A tryptophan flanked by glutamine and phenylalanine on a helix is the landmark of this site on the S4 domain-containing protein YaaA from Bacillota. The binder is a nanobody, numbered sequentially along its chain. Every structure here is a computer model, and all effects on binding are predictions drawn from those models, not measurements.

Target sequence: MEQEIYLTTPYVTLGQLLKIADVISSGGQAKWFLSEYGEDIFVNGENDFRRGRKLYPNDQVEIKNVGRFVMKAQS

Starting nanobody: QVKLQESGGGLVQPGESLTLSCAVSVRGATINIMGWYRQAPGKQREMVASIFRGGTTFYLDSVKGRFTVSRDNTKNTVKLQMNSLKPEDTAIYYCNAWVGSDDRVYNYWGQGTQVTVSS

Predicted complex (target, then binder):
């Protein structure tokens, strides 16, 4: 089960992805989520919960109990 | 305080249908994601279906086309319509919700409801 996220920019940050995916609704919730659930966040199979982590086309983000997201370029 | 209460589980024959319902009791909070997970004996818990505040849905591949998730934001309920049930759908089904209040977001689980599809 995964959602494709089509990028209209060269990248989005992990914090932006959380809002795009409706996991959070504010910057404060993003900070809280990353602080409390960072162990459950994986970028390309490695634990990474930096709010500013840049996500480029074909990067994959898995968040336990939320879902799996694949960044896609518009062609 | 947030409580999730599942209902609608039971014993059915293959090919029959069930509707699971989960009521999420919250005050002054937004439920960002609602969904259903299941766990069969000896297996890991897996996501079955989820529905986001904006209406986007996701399904486990093996249930796609048979199961439908929906939510009622006024009653804070999520439902899972399970059609064409198969023995491999036998599991404890858990409601799950991501709830946002102020600057915090929390994940909550229900206690689970048993679904058994006997041959």
């Amino acid at each position: 089960m995964e959602q494709e996220i089509y990028l209209t920019t060269p990248y989005v940050t992990l914090g932006q992805l959380l809002k795009i995916a409706d996991v959070i609704s504010s910057g404060g919730q993003a900070k809280w989520f990353l602080s409390e659930y960072g162990e459950d966040i994986f970028v390309n199979g490695e634990n990474d919960f930096r709010r500013g982590r840049k996500l480029y086309p074909n990067d994959q983000v898995e968040i336990k109990n939320v879902g799996r997201f694949v960044m896609k370029a518009q062609s | 305080q947030v409580k999730l209460q599942e209902s609608g589980g039971g014993l059915v024959q293959p090919g029959e249908s069930l509707t699971l319902s989960c009521a999420v009791s919250v005050r002054g909070a937004t439920i960002n994601i609602m969904g259903w997970y299941r766990q069969a004996p000896g297996k890991q818990r897996e996501m079955v279906a989820s529905i986001f505040r904006g209406g986007t849905t996701f399904y486990l591949d093996s249930v796609k086309g048979r199961f439908t998730v929906s939510r009622d934001n006024t009653k804070n309920t999520v439902k899972l319509q399970m059609n064409s049930l198969k023995p491999e759908d036998t599991a404890i089904y858990y409601c799950n919700a991501w709830v946002g209040s102020d600057d915090r977001v929390y994940n909550y689980w229900g206690q689970g409801t048993q679904v058994t599809v006997s041959s």

Initially, the nanobody's CDR3 lies along target Gly28, Gln29, Trp32 and Phe33, CDR1 and CDR2 meet target residues 21 to 23, and the framework touches target Asn65. Mutations are always in the nanobody, and each mutant is built on and compared with the current lead, the best design so far.

What does Arg104→Trp/Val105→Leu do in CDR3, where the arginine rests on target Trp32 and the valine on target Gln29? It is expected to enhance affinity and becomes the current lead. Trp104 lies against target Trp32 and adds a backbone hydrogen bond to Gln29, while Leu105 reaches target Phe33. Better aromatic and hydrophobic packing may outweigh the loss of nanobody Arg53's salt bridge to target Asp22.

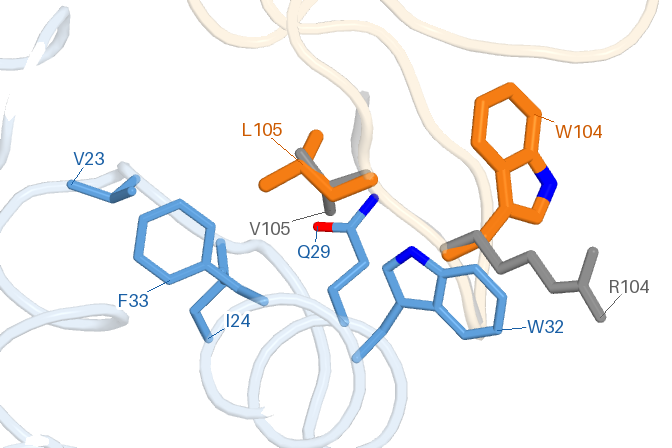
Arg104→Trp/Val105→Leu beside target Gln29, Trp32 and Phe33, with old side chains gray, new ones orange and target residues blue. Here and below, any dashes link polar atoms that lie close in one sampled model; a bond that most other predictions lack is treated as absent in the text.

How does Leu105→Val/Tyr106→Leu fare, given that Leu105 touches target Gln29 and Phe33, and Tyr106 target Trp32 and Tyr37? The calculation disfavors it. Both replacements keep the same partners, so the contacts offer no clear explanation.

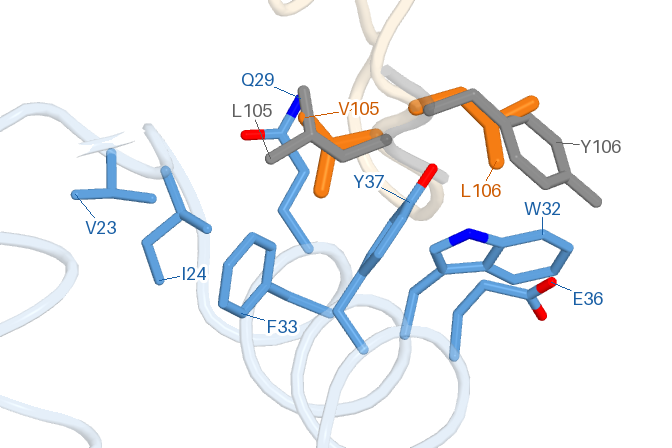
Leu105→Val/Tyr106→Leu near target Trp32, Phe33 and Tyr37.

Asp102 hydrogen-bonds through its backbone to target Ser26 and Gln29; what follows from Asp102→Leu/Tyr106→Leu? Reduced affinity is expected, although the contacts persist. Tyr106→Leu is shared with the previous mutant, so leucine may suit the target's aromatic rings less well here, but it is never tested alone.

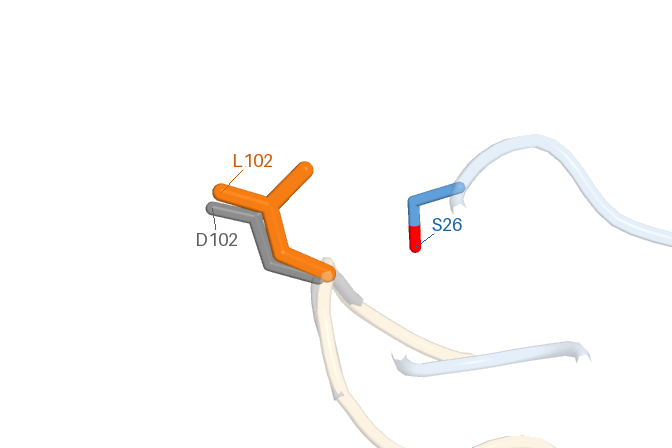
Asp102→Leu beside target Ser26.

What about Phe58→Tyr/Gly100→Ser, where CDR2's Phe58 lies on target Met1 and Gln3 and the glycine grazes target Gln29? These small additions are predicted to be strongly deleterious, and no reliable binding pose emerges. Glycine may allow a CDR3 turn that serine strains, though the tyrosine could also contribute.

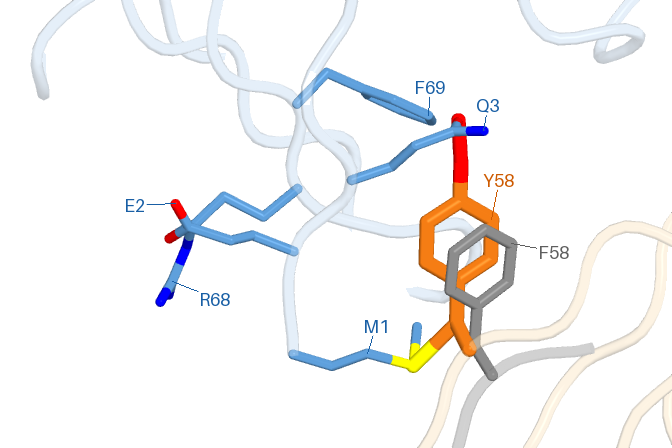
Phe58→Tyr near target Met1, Glu2 and Gln3.

Asp103 only brushes the target helix, while Trp104 rests on target Trp32; what does Asp103→Gly/Trp104→Phe bring? Affinity is expected to fall sharply, with the complex left uncertain. A smaller ring and a more flexible loop could each weaken the fit.

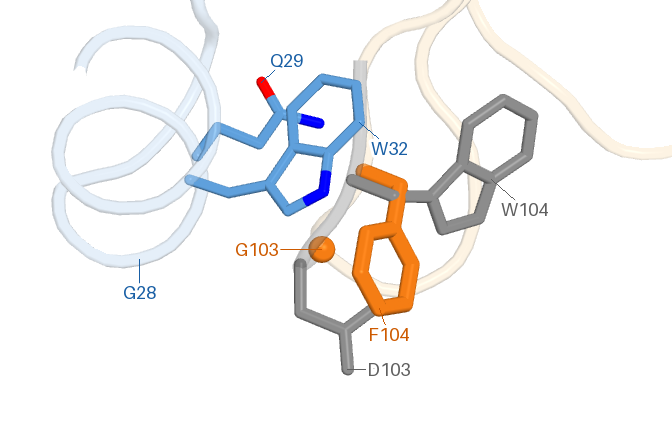
Asp103→Gly/Trp104→Phe beside target Gly28, Gln29 and Trp32.

How does Asp102→Tyr/Leu105→Val affect the stretch of CDR3 that meets target Ser26, Gln29 and Phe33? It is disfavored by the calculation. Val105 keeps its partners, but Tyr102 and nanobody Asn32 lose their hydrogen bonds to target Gln29. The bulky ring may shift the loop away from that glutamine.

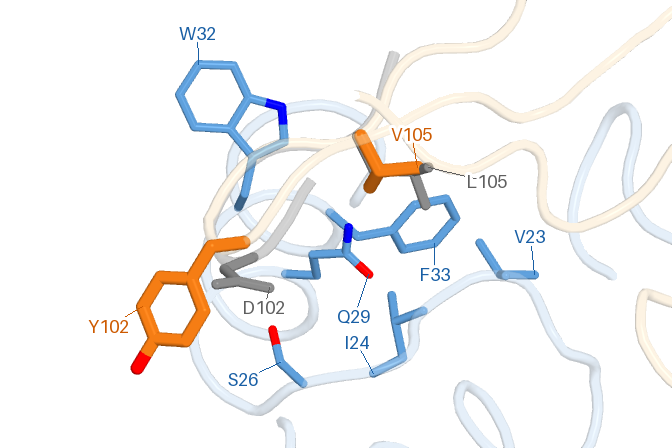
Asp102→Tyr/Leu105→Val near target Ser26, Gln29 and Phe33.

What happens with Gly100→Gln/Asp102→Thr, at the glycine skimming target Gln29 and the aspartate whose backbone bonds to it? The pair is predicted to be highly deleterious, and the model cannot place the nanobody with confidence. Glycine is again replaced, strengthening the suspicion that the loop needs it.

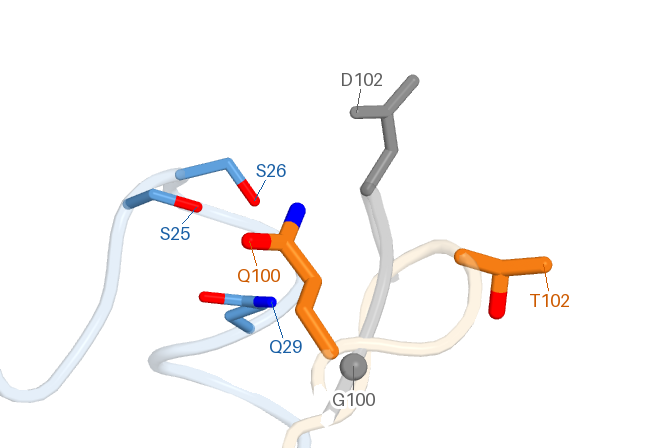
Gly100→Gln/Asp102→Thr overlaid on the lead's pose, near target Ser25, Ser26 and Gln29.

Ser101 makes a backbone hydrogen bond to target Gln29, and Leu105 leans on target Phe33; how does Ser101→Arg/Leu105→Ser compare? The calculation strongly disfavors it and finds no dependable pose. Arginine may crowd the turn, while serine offers little to a hydrophobic patch.

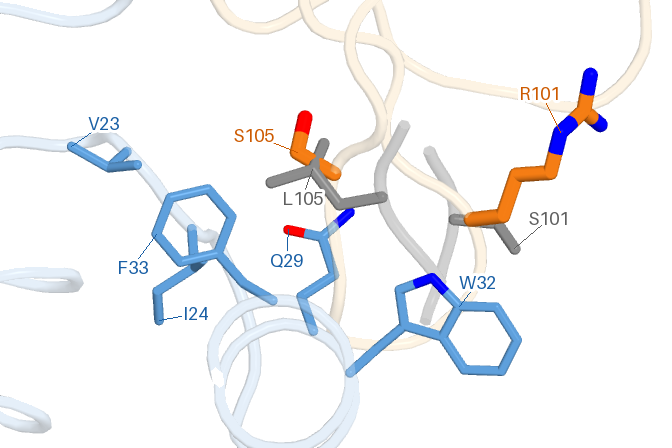
Ser101→Arg/Leu105→Ser overlaid on the lead's pose, near target Gln29, Trp32 and Phe33.

What is the effect of Leu105→Gln/Tyr106→Arg on the pair covering target Trp32, Phe33 and Tyr37? It is expected to reduce affinity greatly, and the docking becomes unreliable. Burying polar and charged groups against these rings probably costs more than it returns.

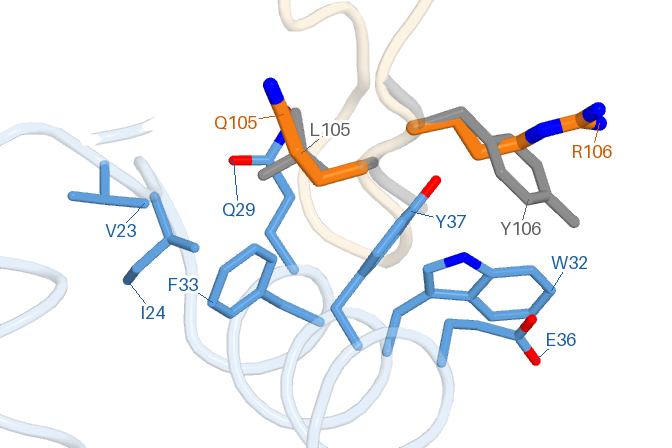
Leu105→Gln/Tyr106→Arg overlaid on the lead's pose, near target Trp32, Phe33 and Tyr37.

In CDR2, Ser50 has no consistent target partner and Tyr59 just reaches target Met1; what comes of Ser50→Trp/Tyr59→Leu? A strongly deleterious effect is predicted, without a trustworthy pose. The old contacts explain little, though tryptophan may be too large for the serine's space.

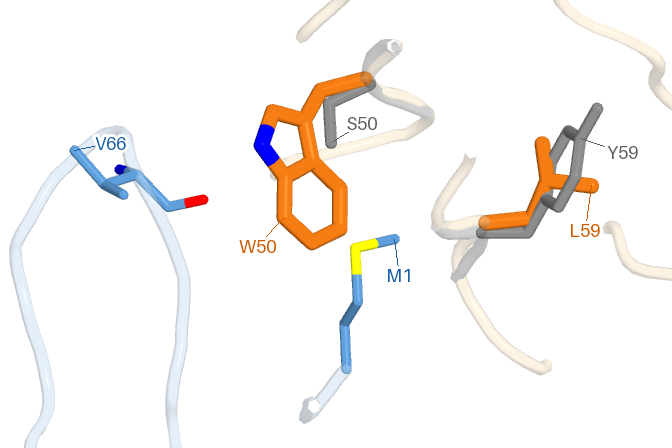
Ser50→Trp/Tyr59→Leu overlaid on the lead's pose, near target Met1 and Val66.

Trp104 meets target Trp32 and Leu105 meets target Phe33; what if Trp104→Leu/Leu105→Tyr reverses their aromatic and aliphatic characters? This is heavily disfavored by the calculation, which settles on no convincing complex. Hydrophobicity alone seems insufficient, with each position preferring its own shape.

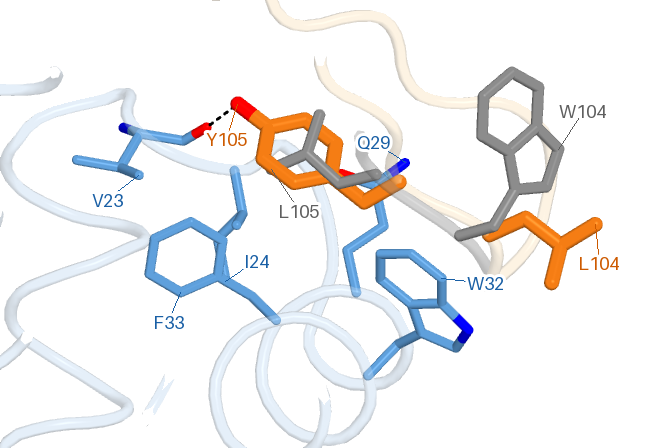
Trp104→Leu/Leu105→Tyr beside target Gln29, Trp32 and Phe33.

What does Phe52→Gln/Leu105→Val do, with CDR2's Phe52 against target Asp22 and Leu105 against target Gln29 and Phe33? It is expected to enhance affinity greatly and takes over as the current lead. Gln52 hydrogen-bonds to the backbone of target Ile20, and the backbone of nanobody Ile33 now bonds to target Asp22. Val105 keeps the leucine's contacts, although nanobody Tyr106 leaves target Tyr37. The new bonds suggest that an amide suits this polar edge better than a ring, but the two mutations are not separated.

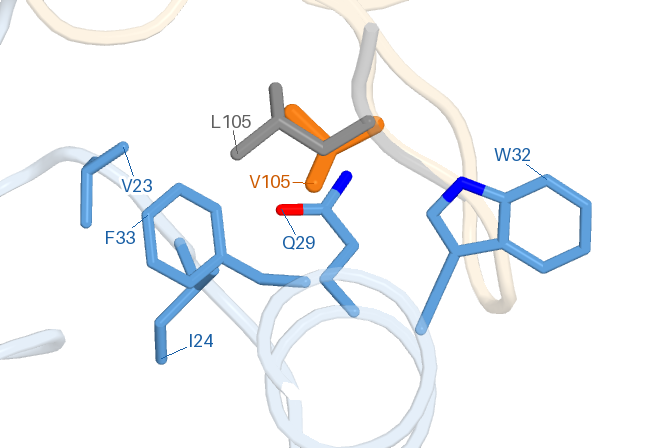
Leu105→Val near target Gln29, Trp32 and Phe33.

CDR1's Ile33 now sits on target Asp22 and Val23, and CDR2's Arg53 again forms a salt bridge with Asp22; how does Ile33→Trp/Arg53→Asn fare? It is predicted to be severely deleterious. Trp33 makes only glancing contact and loses the backbone hydrogen bonds, while Asn53 retains just its backbone bond. The large ring probably keeps CDR1 from settling against the target loop.

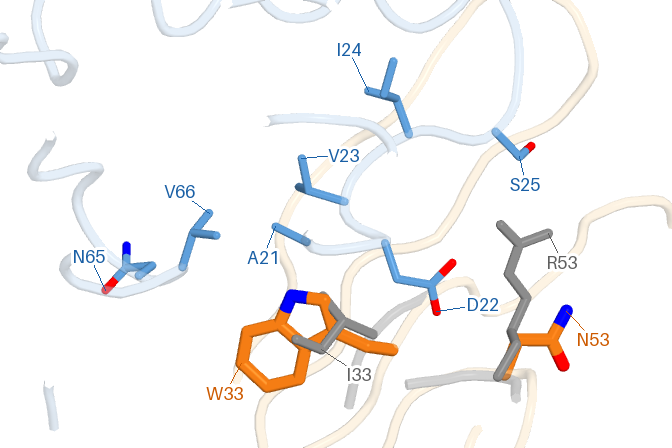
Ile33→Trp/Arg53→Asn near target Ala21, Asp22 and Val23.

What about Arg53→Ser/Val105→Ile, changing the same partner of target Asp22 and the valine on target Phe33? The prediction is neutral, and the current lead stays. Ser53 hydrogen-bonds to target Asp22, perhaps compensating for the salt bridge, and Ile105 packs much as valine does.

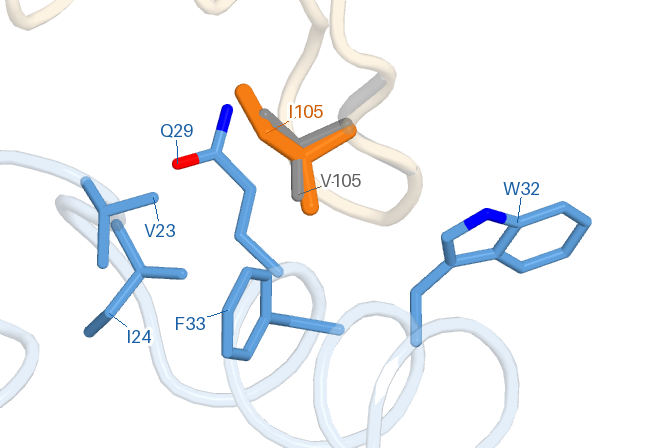
Val105→Ile near target Gln29, Trp32 and Phe33.

How does Asp102→Gln/Val105→Ile alter the contacts with target Ser26, Gln29 and Phe33? Affinity is expected to stay about the same, so neither mutation is kept. Gln102 preserves the backbone hydrogen bonds and Ile105 the packing, suggesting that position 102 needs no negative charge.

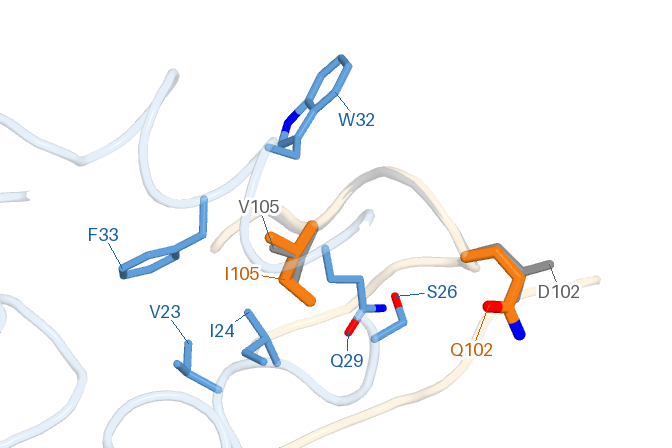
Asp102→Gln/Val105→Ile near target Ser26, Gln29 and Phe33.

What follows from Gly100→Lys/Asp102→Leu, in the turn that runs past target Ser26 and Gln29? The calculation strongly disfavors it and yields no credible pose. Leucine at 102 earlier left the pose intact, which makes the loss of glycine the likelier cause.

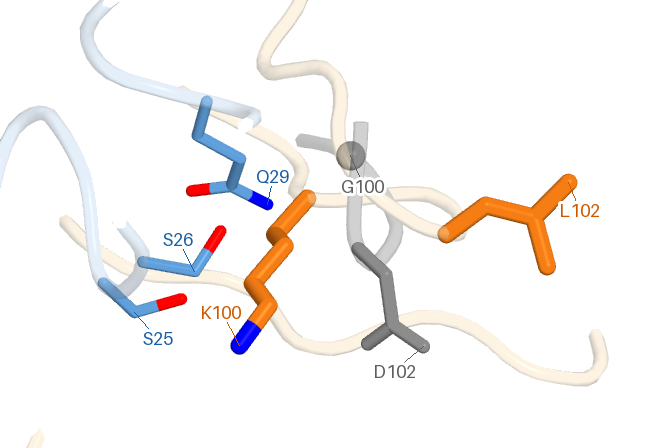
Gly100→Lys/Asp102→Leu overlaid on the lead's pose, near target Ser25, Ser26 and Gln29.

Tyr59 skims target Met1 and Tyr106 rests on target Trp32; what does Tyr59→Ser/Tyr106→Trp bring? It is predicted to be neutral, leaving the current lead in place. Ser59 falls out of contact, while Trp106 extends to target Glu36 and Tyr37. Both positions may be too peripheral to matter much.

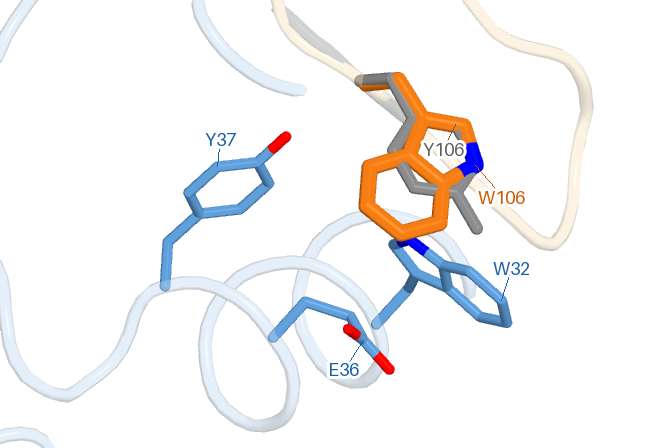
Tyr106→Trp beside target Trp32, Glu36 and Tyr37.

And Ile33→Met/Tyr106→Ala, which replaces the isoleucine on target Asp22 and Val23 and the tyrosine on target Trp32? Little change in affinity is expected, and the pair is not adopted. Met33 keeps the backbone bonds and also reaches target Val66, while Ala106 merely brushes target Tyr37. Either the extra packing offsets the missing ring, or that ring contributes little in this lead.

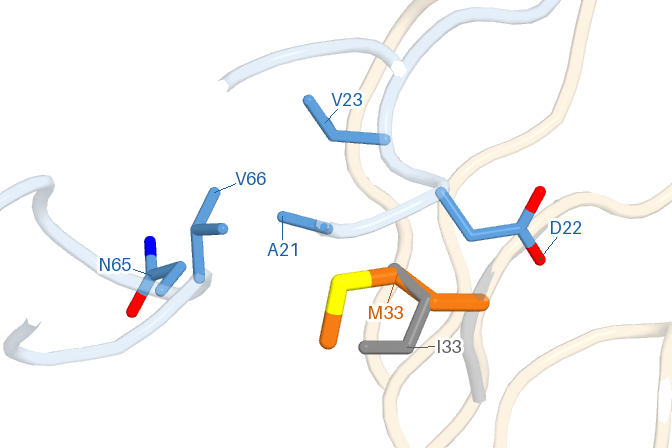
Ile33→Met near target Asp22, Val23 and Val66.

Ser101's backbone bonds to target Gln29, and Val105's to target Trp32; how does Ser101→Trp/Val105→Met fare? It is expected to reduce affinity substantially. Both hydrogen bonds disappear, as does the one from nanobody Asn32 to target Gln29, although Met105 still touches target Phe33. The larger side chains probably displace CDR3 from the helix.

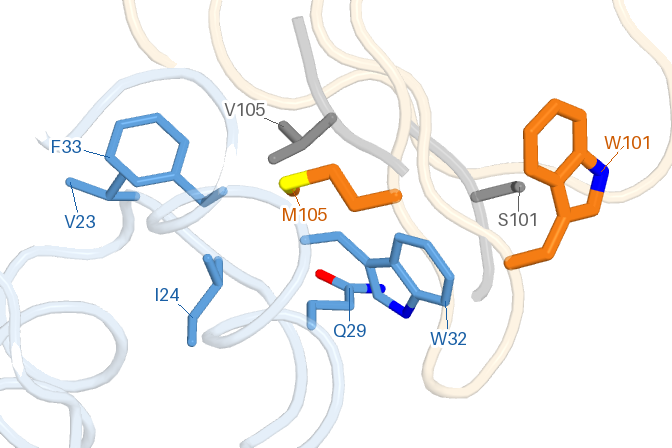
Ser101→Trp/Val105→Met near target Ile24, Gln29 and Phe33.

The best design overall is the Phe52→Gln/Leu105→Val mutant. With valine restored at 105, it differs from the start only by Phe52→Gln/Arg104→Trp, yet is predicted to bind far better, with a confidently modelled interface.

Final nanobody: QVKLQESGGGLVQPGESLTLSCAVSVRGATINIMGWYRQAPGKQREMVASIQRGGTTFYLDSVKGRFTVSRDNTKNTVKLQMNSLKPEDTAIYYCNAWVGSDDWVYNYWGQGTQVTVSS

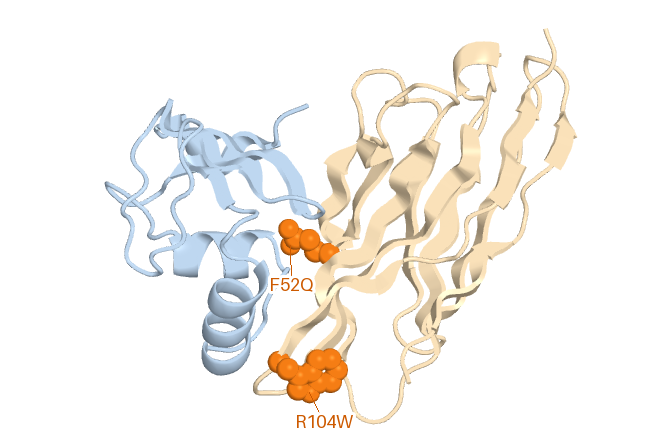
The final complex, with the target pale blue, the nanobody pale orange and side chains that differ from the start shown as orange spheres.

Against this target, the predictions favor a CDR3 whose backbone hydrogen-bonds to target Ser26, Gln29 and Trp32. That goes with glycine at nanobody position 100, serine at 101, polar aspartate or glutamine at 102, tryptophan at 104 against target Trp32, and valine, isoleucine or leucine at 105 against target Phe33. Position 106 appears more forgiving, although both mutants with leucine there are disfavored.

At the target's Ile20 to Val23 edge, they favor glutamine at nanobody position 52, isoleucine or methionine at 33, and arginine or serine at 53 to engage target Asp22. Nanobody Trp98, Tyr37 and Trp109 surround target Asn65 in the final model but are never varied, and Phe58 covers the target's N-terminus.

Because the mutations come in pairs, these preferences remain inferences. The calculations argue against replacing Gly100, adding bulk at 33, 50 or 101, shrinking Trp104, or putting a polar or aromatic side chain at 105.